Changing a nanobody against a SEC-C domain-containing protein

The target is a SEC-C domain-containing protein from Eubacteriales: MSLYEEWKEVSDIDPTEDEKGYKELWNEYLTKETAFYEDILGKKQDVVEGTINELAEKYDVTPVMMAGFMDGISQSLKSGLDNLEELEADTQVRLEIDFEKLYYNMVGVPAQWLYELPQWDDILTAQRKRELMKASRERNTVVKKEKVGRNDPCPCGSGKKYKKCCGRNA

The starting nanobody, numbered sequentially along its chain: DVQLQESGGGLVQAGGSLRLSCAASGSISSFLILGWWRQAPGKEREFVARIVGLVKGNLADSVKGRFTISIDSAENTLALQMNRLKPEDTAVYYCFAYRGTFYWGQGTQVTVSS

All structures and binding outcomes here are computed, and none has been measured.

What does p.Phe31Ser/p.Tyr98Asn do to the starting design? In CDR1, Phe31 grazes target Trp113. In CDR3, Tyr98 rests on target Tyr22 and Lys23 and hydrogen-bonds to Asn27.

Prediction: Binding is greatly reduced. Ser31 still grazes the same tryptophan, but Asn98 keeps only target Tyr22. Losing the tyrosine's reach is a likely cause, though the changes are not tested separately.

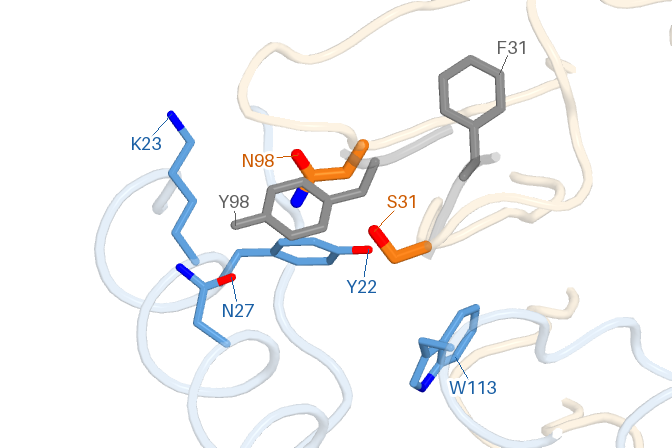
The p.Phe31Ser/p.Tyr98Asn changes, with old side chains gray, new ones orange, and target Tyr22, Lys23, Asn27 and Trp113 blue. Only one of the repeated predictions is pictured each time, with dashes for its possible hydrogen bonds; the text goes by what most predictions agree on, which may be fewer bonds.

How does p.Phe102Lys fare? This CDR3 ring lies against target Pro15, Glu19, Tyr22 and Lys23.

Prediction: The change is expected to reduce affinity sharply. The variant cannot be placed reliably, so contacts offer no explanation.

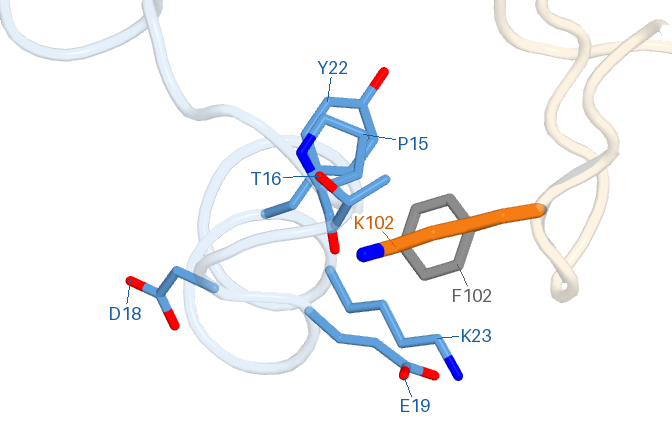
The p.Phe102Lys variant laid onto the earlier pose, near target Pro15, Glu19, Tyr22 and Lys23.

What about p.Gly53Phe/p.Tyr98Asp? Gly53 in CDR2 lightly brushes target residues including Glu33, Val109 and Trp113, while Tyr98 has its hydrogen bond to target Asn27.

Prediction: Binding is much reduced. Phe53 meets target Val109, but Asp98 hardly reaches target Tyr22 and loses the hydrogen bond. Crowding at 53, shortening at 98 or both could be responsible.

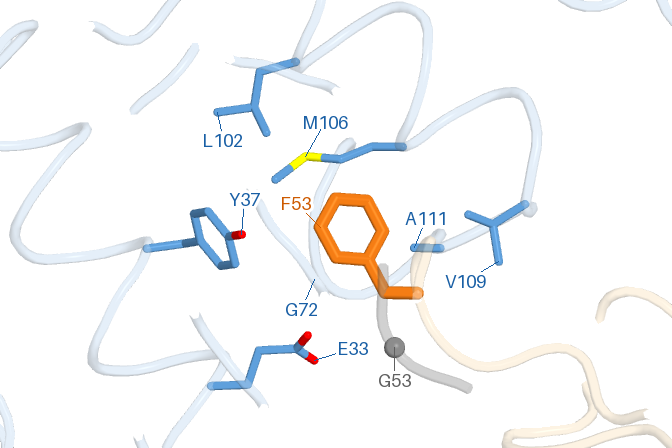
Position 53 in p.Gly53Phe, with target Glu33, Tyr37, Met106 and Val109.

What follows from p.Leu32Phe? This CDR1 leucine sits against target Leu30 and Trp113.

Prediction: Binding is essentially unchanged. Phe32 keeps the same partners, suggesting that either hydrophobic side chain serves. The starting design remains the current lead.

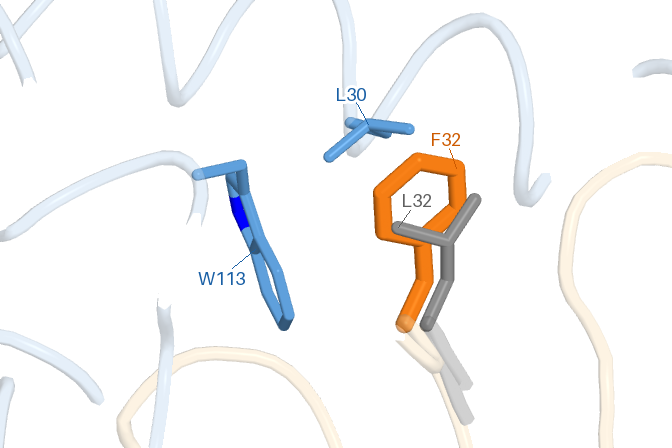
The p.Leu32Phe change beside target Leu30 and Trp113.

What happens with p.Gly53Tyr alone? The glycine, which has no side chain, skims the target around Val109 and Trp113.

Prediction: A large loss of affinity is expected. No dependable pose emerges; the backbone may lie too close to the target to accommodate a ring.

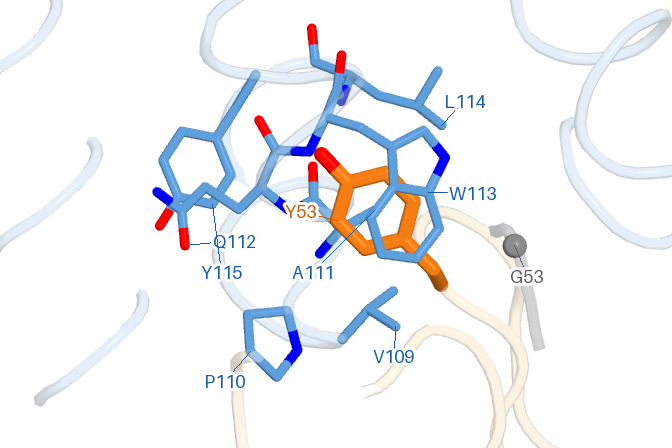
The p.Gly53Tyr variant laid onto the earlier pose, near target Val109, Pro110 and Trp113.

How does p.Val55Leu compare? Val55 in CDR2 leans on target Asp71.

Prediction: Binding is improved, and this becomes the current lead. Leu55 also reaches target Trp7, Trp26 and Tyr29, an aromatic cluster that plausibly suits a longer nonpolar chain. The pose shifts, and binder Ser29 gains a backbone hydrogen bond with target Gln112.

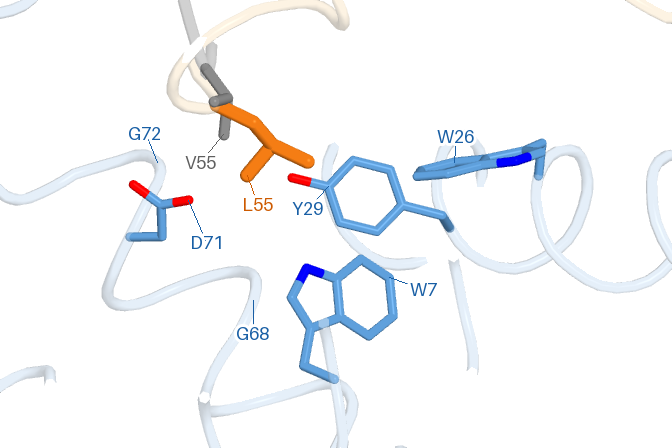
The p.Val55Leu change among target Trp7, Trp26, Tyr29 and Asp71.

What does p.Ser29Leu/p.Phe102His bring? Ser29 in CDR1 touches target Pro110 and bonds to Gln112, while Phe102 covers the patch around target Tyr22.

Prediction: Binding is reduced relative to the current lead. In a shifted pose, Leu29 loses target Gln112 and His102 loses target Tyr22 and Lys23. Either loss could contribute.

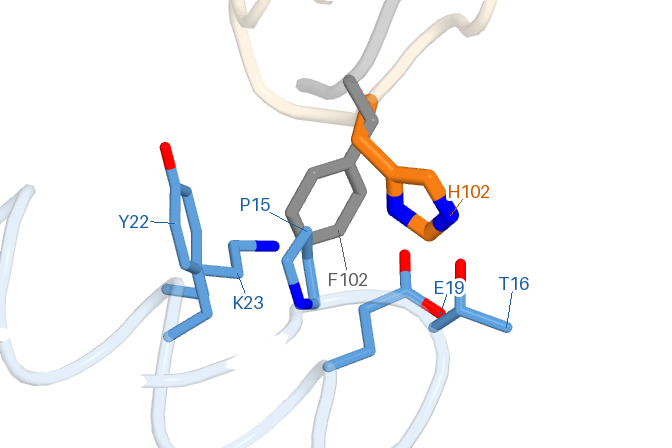
Position 102 in p.Phe102His, with target Pro15, Glu19, Tyr22 and Lys23.

And p.Val52Arg/p.Gly100Leu? Val52 in CDR2 contacts target Trp26, and Gly100 in CDR3 skirts target Lys23 and Asn27.

Prediction: The pair is expected to enhance affinity, and both changes join Leu55 in the current lead. Arg52 keeps target Trp26 and hydrogen-bonds to Ser11, while Leu100 makes only glancing contact. Salt bridges also appear from binder Arg50 to target Asp12 and from binder Lys56 to target Asp71. These polar links may explain the gain, but neither change can be credited alone.

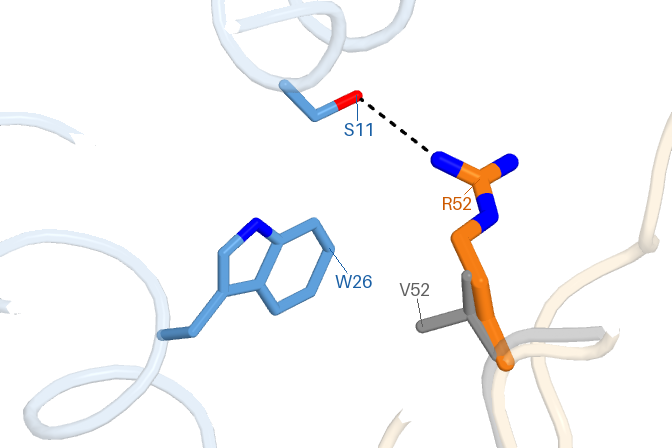
Position 52 in p.Val52Arg, with target Ser11 and Trp26.

What is the effect of p.Ser29Leu/p.Phe96Val? Ser29 adjoins target Pro110 and Gln112, and Phe96 in CDR3 presses on target Pro15 and Tyr22.

Prediction: Binding is reduced. Leu29 keeps both neighbors without the backbone hydrogen bond, and binder Ser27 loses its own bond to target Gln112. Val96, probably too short, makes no lasting contact. The cost may come from either site.

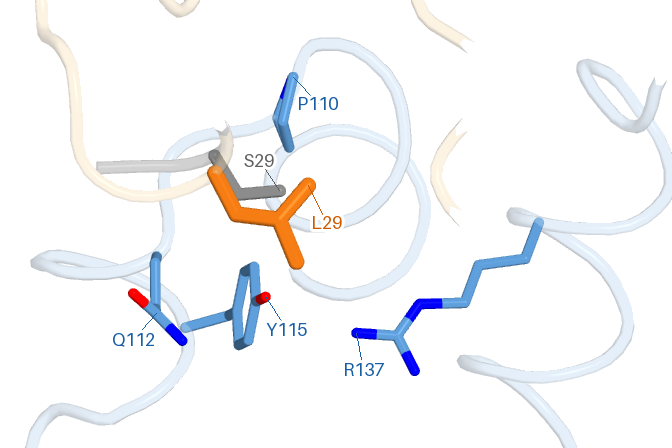
Position 29 in p.Ser29Leu, with target Pro110 and Gln112.

How does p.Ser29Thr/p.Leu55Tyr turn out? Ser29 bonds to the backbone of target Gln112, and Leu55 nestles among target Trp7, Trp26, Tyr29, Gly68 and Asp71.

Prediction: This round is expected to reduce affinity greatly. Tyrosine may be too bulky for the pocket, but with no trustworthy pose and a second change present, that is conjecture.

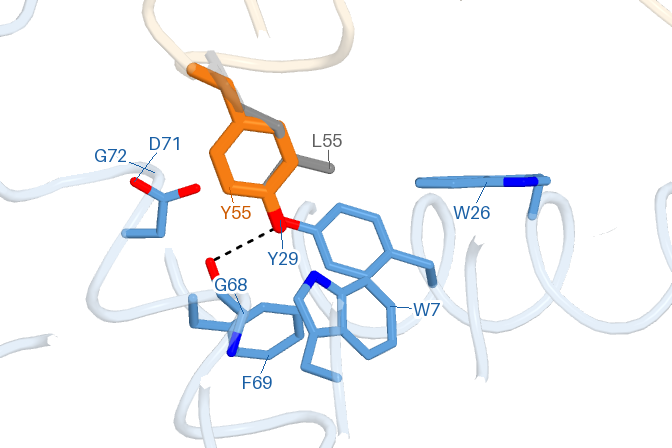
Position 55 in p.Leu55Tyr, with target Trp7, Trp26, Tyr29 and Asp71.

What comes of p.Gly53Leu/p.Phe102Tyr? Gly53 now brushes target Val109, Pro110 and Trp113, while Phe102 still spans target Pro15, Glu19, Tyr22 and Lys23.

Prediction: Binding is strongly reduced. Leu53 meets target Tyr29, Tyr102 loses target Tyr22 and Lys23, and the CDR1 hydrogen bonds to target Gln112 disappear. Bulk at 53 is a plausible cause, given the earlier rounds, although Tyr102 may contribute.

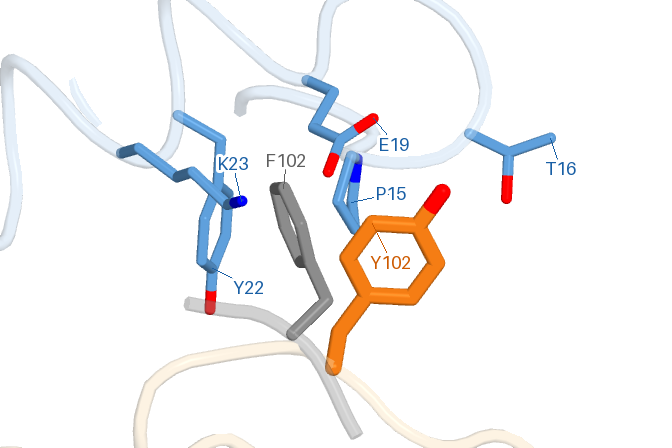
Position 102 in p.Phe102Tyr, with target Pro15, Glu19, Tyr22 and Lys23.

What does p.Lys56Leu do? This CDR2 lysine holds target Asp71 through packing, a salt bridge and a backbone hydrogen bond.

Prediction: Binding is reduced by a wide margin. Leu56 has no stable partner, and the CDR1 bonds to target Gln112 are lost too. Leucine cannot pair with a carboxylate, so the charge probably helps seat the binder.

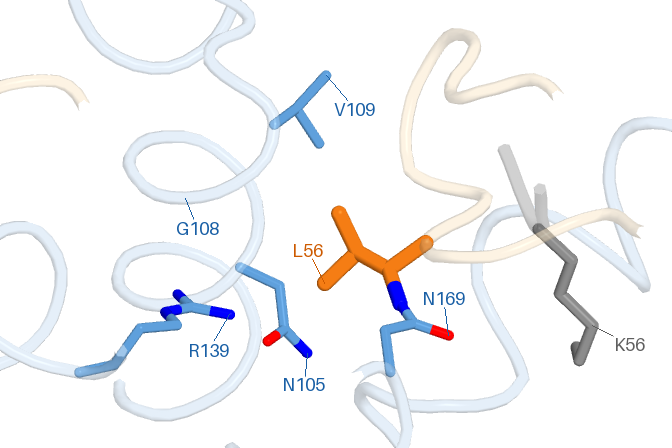
The p.Lys56Leu change, with the old binder laid onto the new pose, near target Asn105, Val109 and Arg139.

Where does p.Arg99Met/p.Phe102Glu lead? Arg99 in CDR3 lies on target Leu30, and Phe102 on the patch around target Glu19 and Tyr22.

Prediction: Binding is about unchanged, and the current lead stays. Met99 adds target Trp113, while Glu102 keeps only target Glu19, a like charge. Better nonpolar packing at 99 may offset a loss at 102, or the ring may matter less than its contacts suggest.

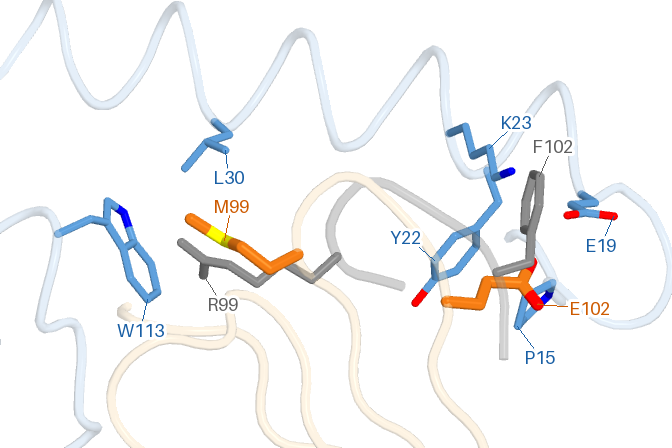
The p.Arg99Met/p.Phe102Glu changes, with target Glu19, Tyr22, Leu30 and Trp113.

What about p.Leu55Gln/p.Phe96Pro? Leu55 occupies the target's aromatic pocket, and Phe96 rests against target Pro15 and Tyr22.

Prediction: Lower affinity is expected. Gln55 hydrogen-bonds to target Trp7 and Tyr29 but loses Trp26 and Gly68, and Pro96 makes no persistent contact. The new bonds apparently fail to repay the packing lost across both sites.

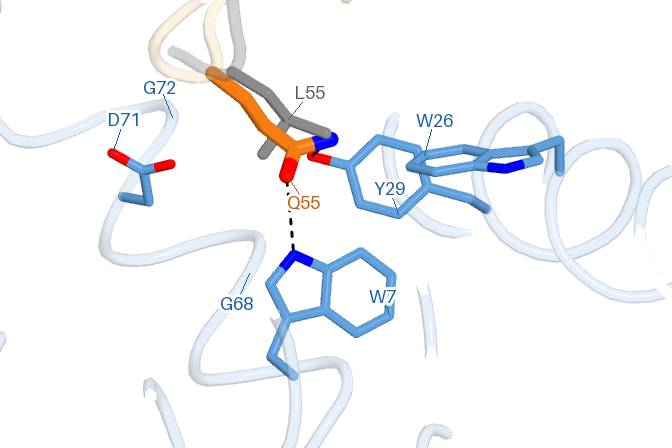
Position 55 in p.Leu55Gln, with target Trp7, Trp26 and Tyr29.

How does p.Leu55Met perform? The leucine contacts target Trp7, Trp26, Tyr29, Gly68 and Asp71.

Prediction: Binding is effectively unchanged. Met55 retains all these partners, consistent with a pocket that accepts nonpolar chains of about this size.

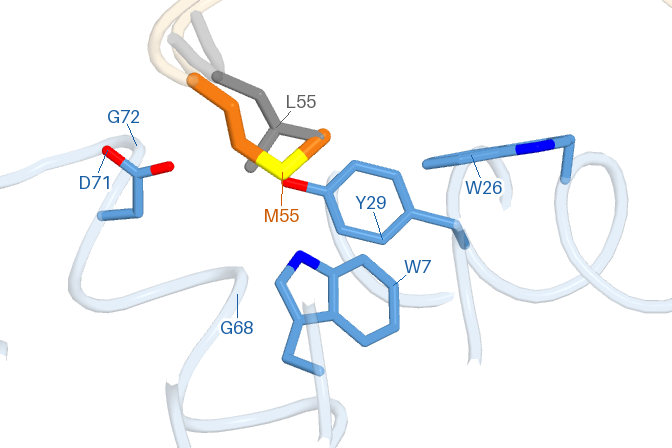
The p.Leu55Met change among target Trp7, Trp26, Tyr29, Gly68 and Asp71.

What does p.Arg52Lys mean for binding? Arg52 lies against target Trp26 and hydrogen-bonds to Ser11.

Prediction: Affinity is expected to stay about the same. Lys52 keeps the tryptophan contact but drops the hydrogen bond, which therefore seems dispensable.

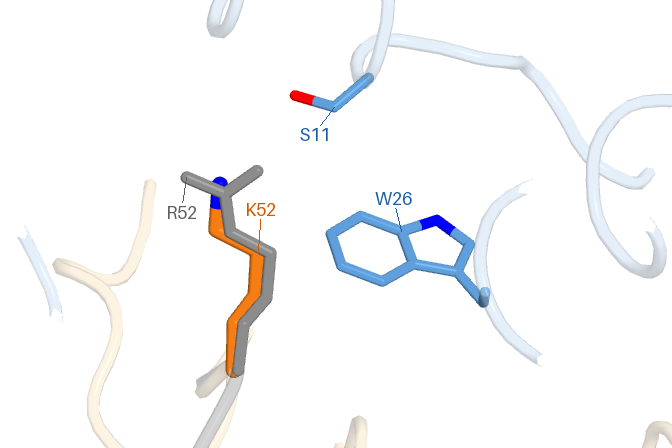
The p.Arg52Lys change beside target Ser11 and Trp26.

The best design overall carries p.Val52Arg/p.Val55Leu/p.Gly100Leu. Its predicted binding is greatly improved over the start, and its interface is modelled with confidence.

Its sequence is: DVQLQESGGGLVQAGGSLRLSCAASGSISSFLILGWWRQAPGKEREFVARIRGLLKGNLADSVKGRFTISIDSAENTLALQMNRLKPEDTAVYYCFAYRLTFYWGQGTQVTVSS

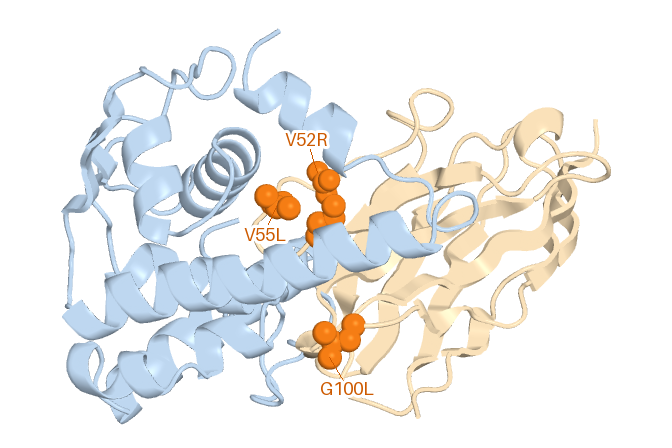
The final complex, with the target pale blue, the binder pale orange, and side chains that differ from the start as orange spheres.

What does this target want from a binder? The clearest preferences are in CDR2. The predictions favor leucine or methionine at 55 for the pocket lined by target Trp7, Trp26 and Tyr29, lysine at 56 opposite target Asp71, and glycine at 53. Arginine and lysine serve equally at 52, against target Trp26. Binder Leu54, never varied, also packs broadly around target Tyr37 and Met106.

In CDR1, the predictions favor keeping Ser29 beside target Gln112, and accept leucine or phenylalanine at 32. In CDR3, they favor aromatic Phe96 and Tyr98 against target Tyr22. The evidence for 29, 96 and 98 comes only from paired changes, as does that for Leu100. Phenylalanine is a reasonable choice at 102, although glutamate is tolerated alongside Met99.

The predictions argue against bulk at 53, a nonpolar replacement at 56, lysine at 102 and, less certainly, tyrosine or glutamine at 55 and small residues at 96 or 98.